Biochemist: The target is a bacterial UPF0175 family protein, or possibly one domain of it: MLVQLQVPDDIAAKLAEKWTDLPRCALEALAVDAYREGVLTAYEVQRMLGLSSRWKTEEFLKRSGAELRYTESDLREDAATLRRALSR

The starting binder is this nanobody: QVQLQESGGGLVQAGDSLRLSCTTSGSTFDLALMGWFRQAPGEEREFGASISSSGGTLYADSVKGRFTISRDNAKNTVYLQMNSLKAEDTAVYYCAASLSALVSPNEGYDYWGQGTQVTVSS

A model of the two together, with the target as the first chain:
């Protein structure tokens, strides 16, 4: 799904002085907030952001100030990922 | 864990060109921001250039027009092409990386290389 955002030009210009990838910044902010609210698991954050490993995803969440959780859902997803890697 | 290794430094003459490479290890291409910093002896580390995963670049005024940052995700490598080198470009050059694009180009990088020396003689 494509999500489109409109930002007033003067505000967008101020943001661009600091961050050269505003679409990515917005995607990261949404993912972190969704994780904090329990809407997304760490694995879903990994998929949303295209991060190459769970450890990078956990480092990302920690640096963004999110409290890490390890749920039964995370365990099942990690087990499924491992099985796919081993079956090749 | 992301490990960064710079290469390509050396001694050159003013006006010469030099290309630095930064090779990443582990899992690499999903780094949202990569950059080059430099530090002359006795000075603070200063920003040189950054490149986001979308290809957006930012340069310090002191190198704009002379340096070009690029990335080759197939080779897990970020390059700094340095043209028209000057004596004041003499420094140790550091590669840095972040998992987040919400980092200021001048600060907040998560991973750093060990540095490569560039010396520009007049």
């Amino acid at each position: 799904m494509l999500v489109q955002l409109q930002v007033p030009d003067d505000i967008a210009a101020k943001l661009a002085e600091k961050w050269t990838d505003l679409p990515r910044c917005a995607l990261e902010a949404l993912a972190v907030d969704a994780y904090r609210e329990g809407v997304l698991t760490a694995y879903e954050v990994q998929r949303m952001l295209g991060l190459s490993s769970r450890w990078k995803t956990e480092e990302f969440l920690k640096r963004s100030g999110a409290e890490l959780r390890y749920t039964e859902s995370d365990l099942r997803e990690d087990a499924a990922t491992l099985r796919r890697a081993l079956s090749r | 864990q992301v490990q960064l290794q710079e290469s390509g430094g050396g001694l050159v003459q003013a006006g010469d060109s030099l290309r630095l490479s930064c090779t990443t290890s582990g899992s690499t291409f999903d780094l949202a921001l990569m950059g080059w910093f430099r530090q002359a002896p006795g000075e603070e580390r200063e920003f040189g250039a950054s490149i986001s995963s979308s290809g957006g670049t930012l340069y310090a005024d002191s190198v704009k027009g002379r340096f070009t940052i690029s990335r080759d995700n197939a080779k897990n490598t970020v390059y700094l092409q340095m043209n028209s080198l000057k004596a004041e470009d003499t420094a140790v050059y550091y590669c840095a990386a972040s998992l987040s694009a919400l980092v200021s180009p001048n600060e907040g990088y998560d991973y750093w290389g060990q540095g490569t020396q560039v010396t520009v003689s007049s």

How does it sit?

Structural biologist: Every structure and every shift in binding here comes from computation, with no measurement to confirm it. Numbering runs sequentially along each chain, without an antibody scheme. In the binder's CDR3, L99 lies against target K56 and F60, S100 hydrogen-bonds to target E28 and R63, and D110 forms a salt bridge with that arginine. Binder residues 101 to 105 run past target K18, W19, R24 and C25. In CDR1, D30 hydrogen-bonds to target S52 and pairs with target K56, while S54 in CDR2 hydrogen-bonds to target D21.

Biochemist: What does G56S do in the binder's CDR2?

Structural biologist: It is predicted to bind better. Glycine only grazes target T20, whereas serine rests against the target's loop residues T20 and D21. Binder L33, S50 and S52 also engage that loop, although binder L102 loses a backbone hydrogen bond to target W19. A small side chain may help seat CDR2. This becomes the running best.

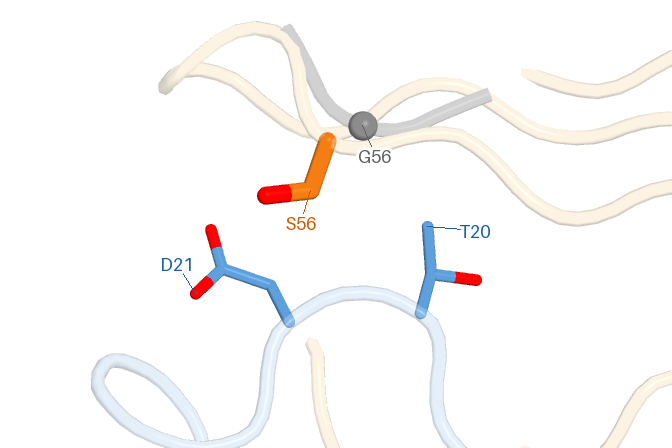
G56S beside target T20 and D21, with the old side chain gray, the new one orange and target residues blue. In every panel, a dashed line is a polar contact in that particular model; the discussion ignores those that don't recur across predictions.

Biochemist: And S54Y, in the same loop?

Structural biologist: The predicted effect is negative. Serine hydrogen-bonds to target D21, while tyrosine only brushes target D21 and R24. The long ring probably carries its hydroxyl beyond the carboxylate, so serine stays.

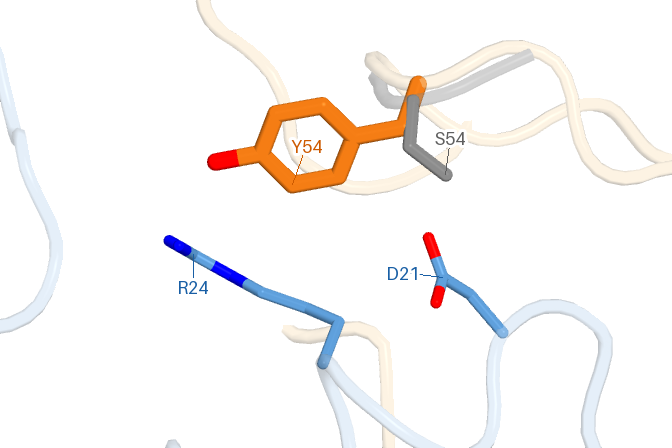
S54Y with target D21 and R24.

Biochemist: What about L99A in CDR3?

Structural biologist: It is predicted to destabilize the complex. In the running best, leucine lies along K56 and E59 on a target helix. Alanine makes only glancing contacts, and binder S100 and D110 lose packing against target F60 and R63. A methyl group seems too short for this surface.

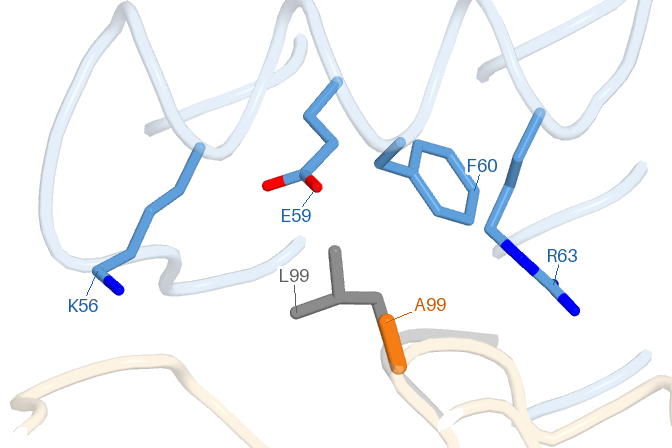
L99A with target K56, E59, F60 and R63.

Biochemist: Suppose L99I comes together with S100Y.

Structural biologist: That mutant is predicted to bind worse. Isoleucine keeps target E59 and trades K56 for F60. Tyrosine still lies against target F60 and R63 but lacks serine's hydrogen bonds to E28 and R63. Those bonds may be the cost, though this pair cannot apportion it. Neither mutation is kept.

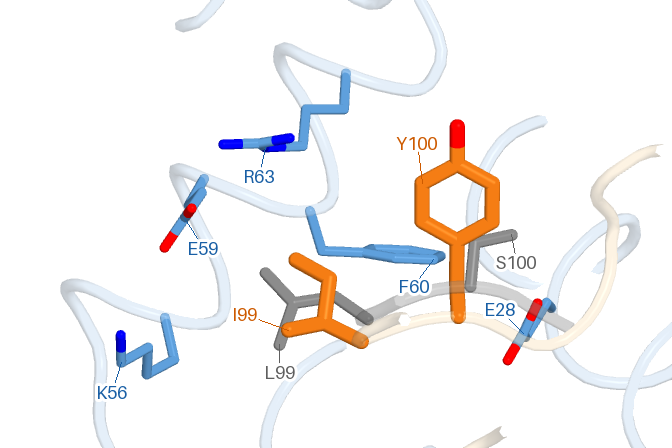
L99I and S100Y with target E28, K56, E59, F60 and R63.

Biochemist: How do V103T and S104R fare, further along CDR3?

Structural biologist: Together they are predicted to be advantageous. Both original residues only skim the target. Threonine is shaped like valine, but its hydroxyl hydrogen-bonds to target R63. Arginine lies against target W19, and its long, cationic side chain generally suits an aromatic ring. Binder L102 also regains its backbone bond to that tryptophan. Both mutations join the running best.

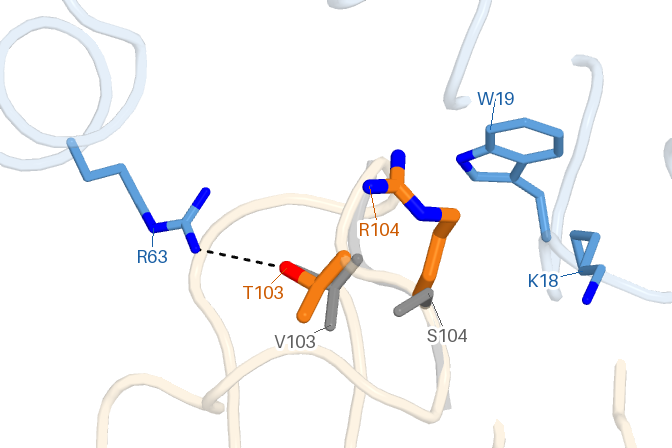
V103T and S104R with target K18, W19 and R63.

Biochemist: What happens with I51V in CDR2 and G108D in CDR3?

Structural biologist: The pair is favored by the calculation, though the contacts don't explain why. Binder position 51 stays at the fringe of target T20, and 108 at the fringe of target R63. Aspartate could complement the arginine's charge, but no salt bridge appears. Both are carried forward.

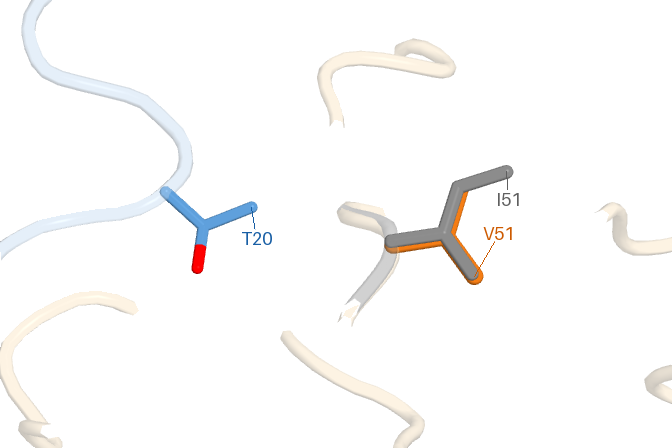
I51V beside target T20.

Biochemist: And L58K with D110E?

Structural biologist: This is predicted to bind much worse, and the model cannot place the binder reliably. In the running best, CDR2's L58 covers target E17 and T20, and D110 pairs with target R63. Lysine puts a charge in place of a hydrophobic contact, and glutamate lengthens the acid. Either might be responsible, and both are dropped.

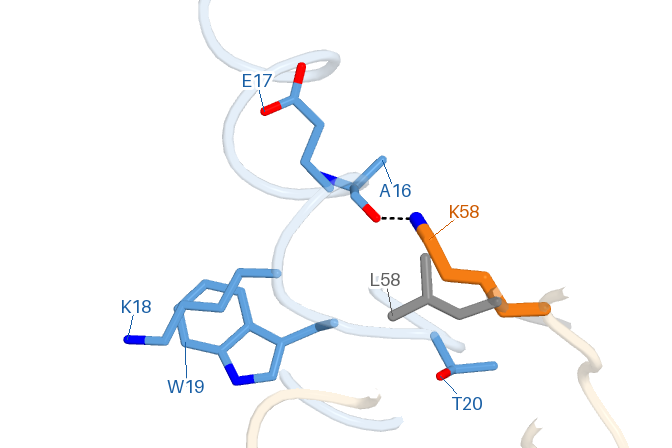
L58K with target residues A16 through T20.

Biochemist: What of L33Y in CDR1, combined with D110S?

Structural biologist: The predicted effect is strongly negative. Leucine sits against target T20, whereas tyrosine only skirts that region, and binder S50 and S52 lose their hydrogen bonds to target T20 and D21. Serine at 110 still hydrogen-bonds to target R63 but cannot form a salt bridge. A displaced CDR2 and the missing charge could both contribute, despite new bonds elsewhere. The running best stands.

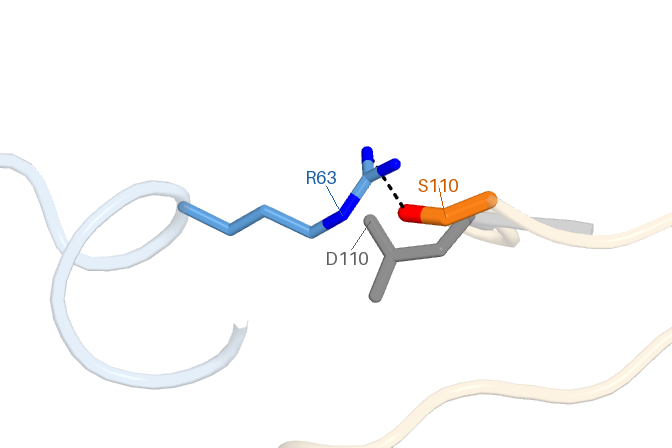
D110S beside target R63.

Biochemist: How about D30N with L58Y?

Structural biologist: They are predicted to be very damaging, with no trustworthy binding geometry. Binder D30 had hydrogen-bonded to the side chain and backbone of target S52, next to the positive K56. Asparagine removes its charge, while tyrosine puts a larger ring where leucine met target E17 and T20. The effects can't be separated, and neither is retained.

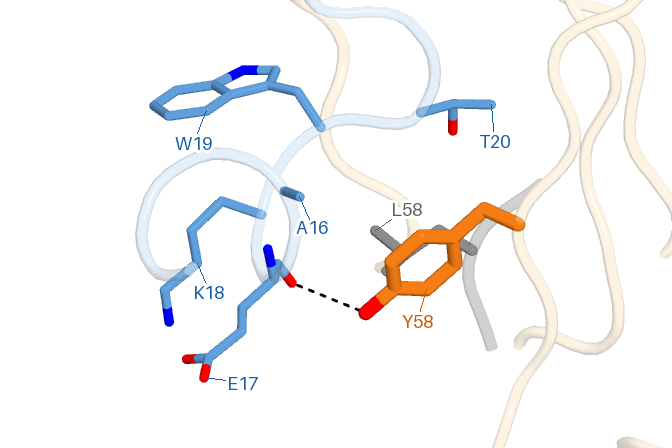
L58Y with target residues A16 through T20.

Biochemist: What does L99H do by itself?

Structural biologist: It is disfavored by the calculation. Leucine by now spans target E59, F60 and R63. Histidine keeps the latter two but loses E59, and binder Y111 loses its hydrogen bond to that glutamate. A flat, polar ring probably fits this helix less well, so leucine remains.

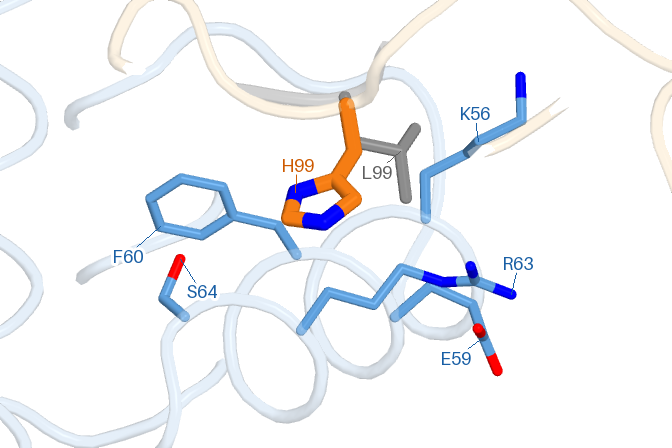
L99H with target K56, E59, F60, R63 and S64.

Biochemist: And D30L alongside D108Y?

Structural biologist: These are predicted to destabilize the complex greatly. Neither new residue keeps a consistent hold on the target. Leucine cannot make aspartate's hydrogen bonds to target S52, while binder D108 had only a marginal contact with target R63 to lose. That makes position 30 the likelier cause, though it isn't isolated. Both aspartates stay.

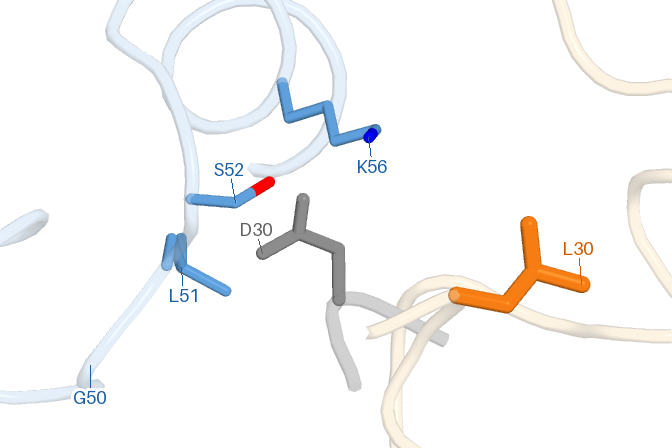
D30L with target G50, L51, S52 and K56.

Biochemist: What comes of A32K in CDR1 plus R104Q?

Structural biologist: The mutant is predicted to bind worse. Alanine hardly reaches target E28, and lysine ends up against target R24, bringing two positive charges together. Glutamine keeps arginine's contact with target W19 but lacks its charge. Repulsion or a weaker interaction with the ring could explain the result, and neither mutation is adopted.

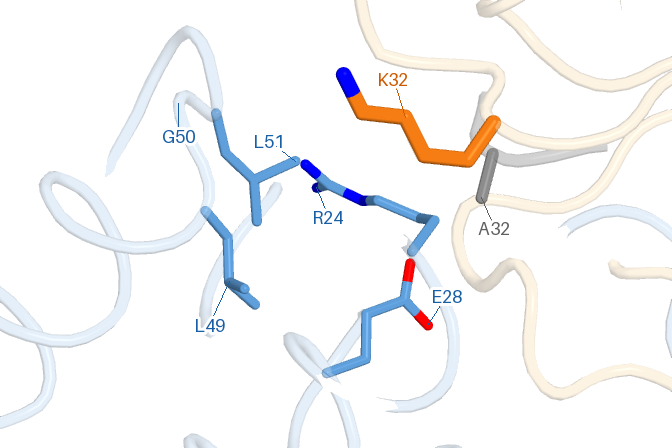
A32K with target R24, E28, L49, G50 and L51.

Biochemist: What about S50L and S56Y, both in CDR2?

Structural biologist: The calculation disfavors them. Leucine gives up serine's hydrogen bond to target T20. Tyrosine spreads over target T20, D21 and P23, where serine met just D21, but binder Y111 also loses its bond to target E59. The wider coverage apparently doesn't repay the losses, so the serines remain.

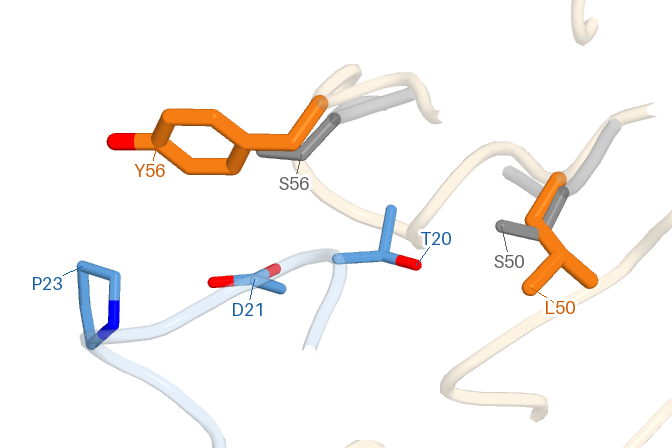
S50L and S56Y with target T20, D21 and P23.

Biochemist: What if R104S restores the original residue there?

Structural biologist: The predicted effect is negative. Serine touches target K18 and gives up arginine's contact with target W19. This lone reversion shows that arginine contributes in the model, probably through the tryptophan, though it leaves the share of binder T103 unknown. Arginine is kept.

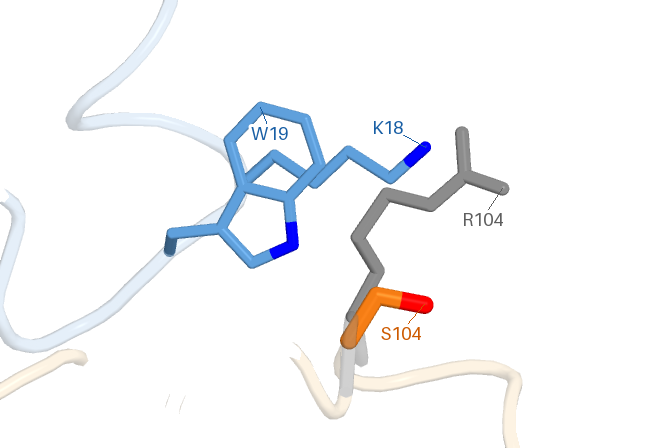
R104S with target K18 and W19.

Biochemist: How does D30Y do with S100R?

Structural biologist: It is predicted to bind far worse, and no dependable arrangement emerges. Tyrosine replaces the acid bonded to target S52. Arginine replaces the serine bonded to target E28, plausibly adding bulk and positive charge beside target R63. Either could upset the fit, and both are discarded.

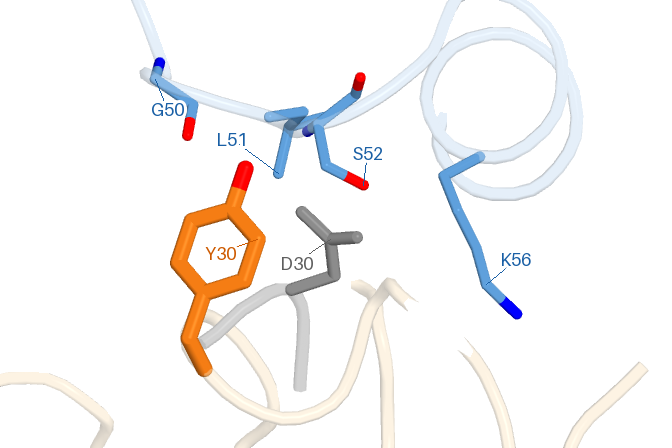
D30Y laid onto the earlier design's pose, with target G50, L51, S52 and K56.

Biochemist: And S50K with L99I?

Structural biologist: That combination is predicted to be highly damaging. Lysine exchanges serine's hydrogen bond to target T20 for one to the backbone of target K18, while binder L33 and S56 lose their packing on target T20 and D21. Isoleucine keeps target F60 and R63 but swaps E59 for K56. Lysine may be prying the target loop away, though isoleucine could share the blame. Neither is kept.

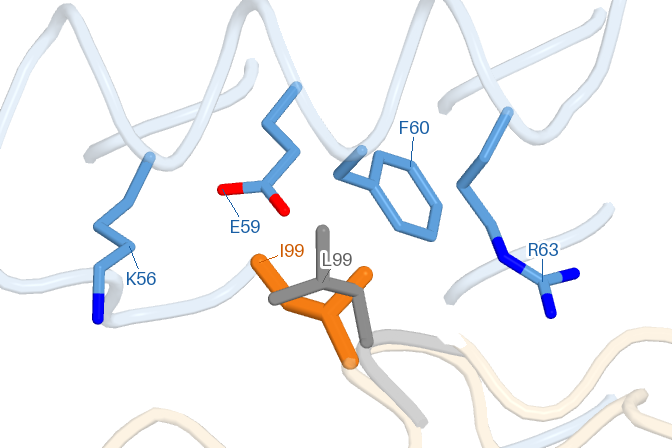
L99I with target K56, E59, F60 and R63.

Biochemist: What does P105F do in CDR3?

Structural biologist: It is predicted to destabilize the complex. Both residues lie against target K18, and phenylalanine even adds a backbone hydrogen bond to it, but binder D110 loses packing against target R63. The contacts explain little here. Proline's rigidity may help shape CDR3, and it stays.

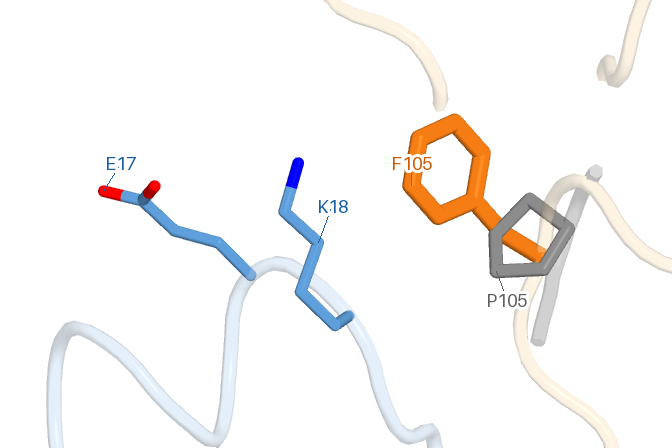
P105F with target E17 and K18.

Biochemist: What about S50H together with S100K?

Structural biologist: The calculation strongly disfavors them and leaves the binder's placement uncertain. The original serines hydrogen-bond to target T20 and E28, respectively. Both replacements are larger, and lysine would bring positive charge near target R63. Crowding at either site is plausible, and the running best is unchanged.

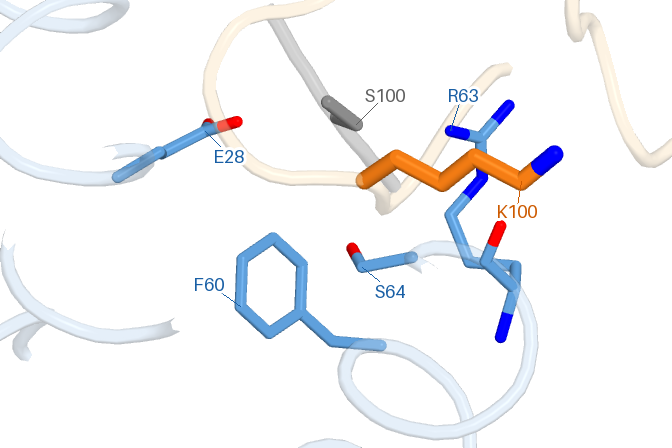
S100K laid onto the earlier design's pose, with target E28, F60, R63 and S64.

Biochemist: And S100Y on its own?

Structural biologist: It is predicted to bind much worse. Tyrosine touches target E28, F60, R63 and S64, but serine's hydrogen bond to E28 is gone. Binder L99 also loses target E59, and binder D110 packs less against target R63. With the mutation isolated, the likely reading is that this site needs a small hydrogen-bonding residue, and serine is retained.

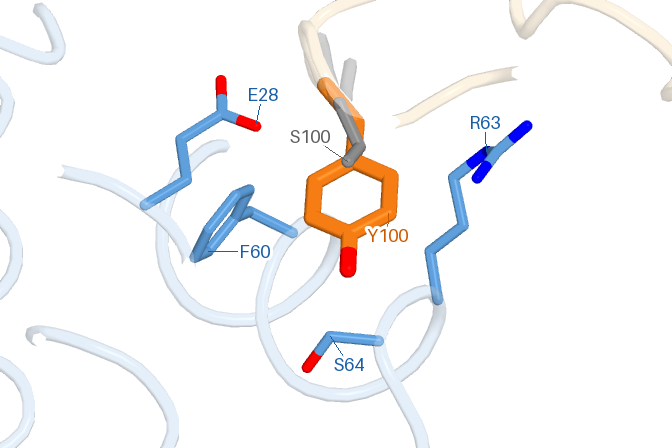
S100Y with target E28, F60, R63 and S64.

Biochemist: Which design is best overall?

Structural biologist: The one carrying I51V, G56S, V103T, S104R and G108D. It is predicted to bind far better than the start, with a confidently modelled interface: QVQLQESGGGLVQAGDSLRLSCTTSGSTFDLALMGWFRQAPGEEREFGASVSSSGSTLYADSVKGRFTISRDNAKNTVYLQMNSLKAEDTAVYYCAASLSALTRPNEDYDYWGQGTQVTVSS

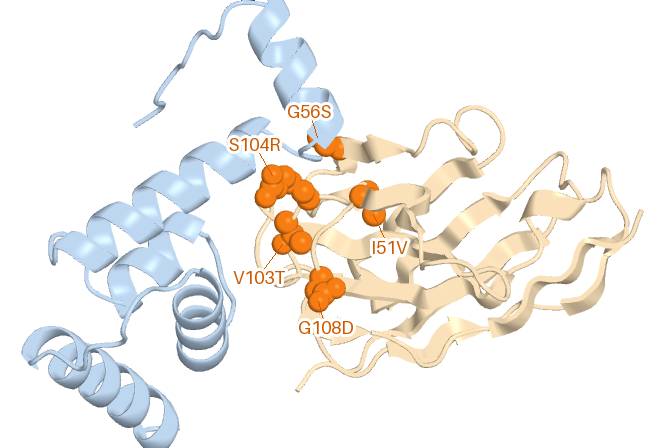
The whole final complex, with the target pale blue, the binder pale orange and side chains that differ from the start as orange spheres.

Biochemist: So what does this target want from a binder?

Structural biologist: Along the target helix bearing E59, F60 and R63, the predictions favor leucine at binder position 99, with a small serine at 100 bonding to target E28. Target R63 is met by binder T103 and D110, a hydroxyl and an acid. They also favor arginine at 104 against target W19, and proline at 105 beside target K18.

Around target T20 and D21, they favor serines at binder positions 50, 54 and 56, flanked by leucines at 33 and 58, and at target S52 they favor binder D30. The evidence for 30, 33, 50, 58, 103 and 110 comes only from paired mutations, as does that for V51 and D108, whose roles are unclear.

The predictions argue against replacing short hydrogen-bonding residues with bulky ones, removing the acids at 30 and 110, or bringing positive charge near target R24 and R63. A side chain that touches more of the target can still lower predicted binding when well-placed hydrogen bonds are lost.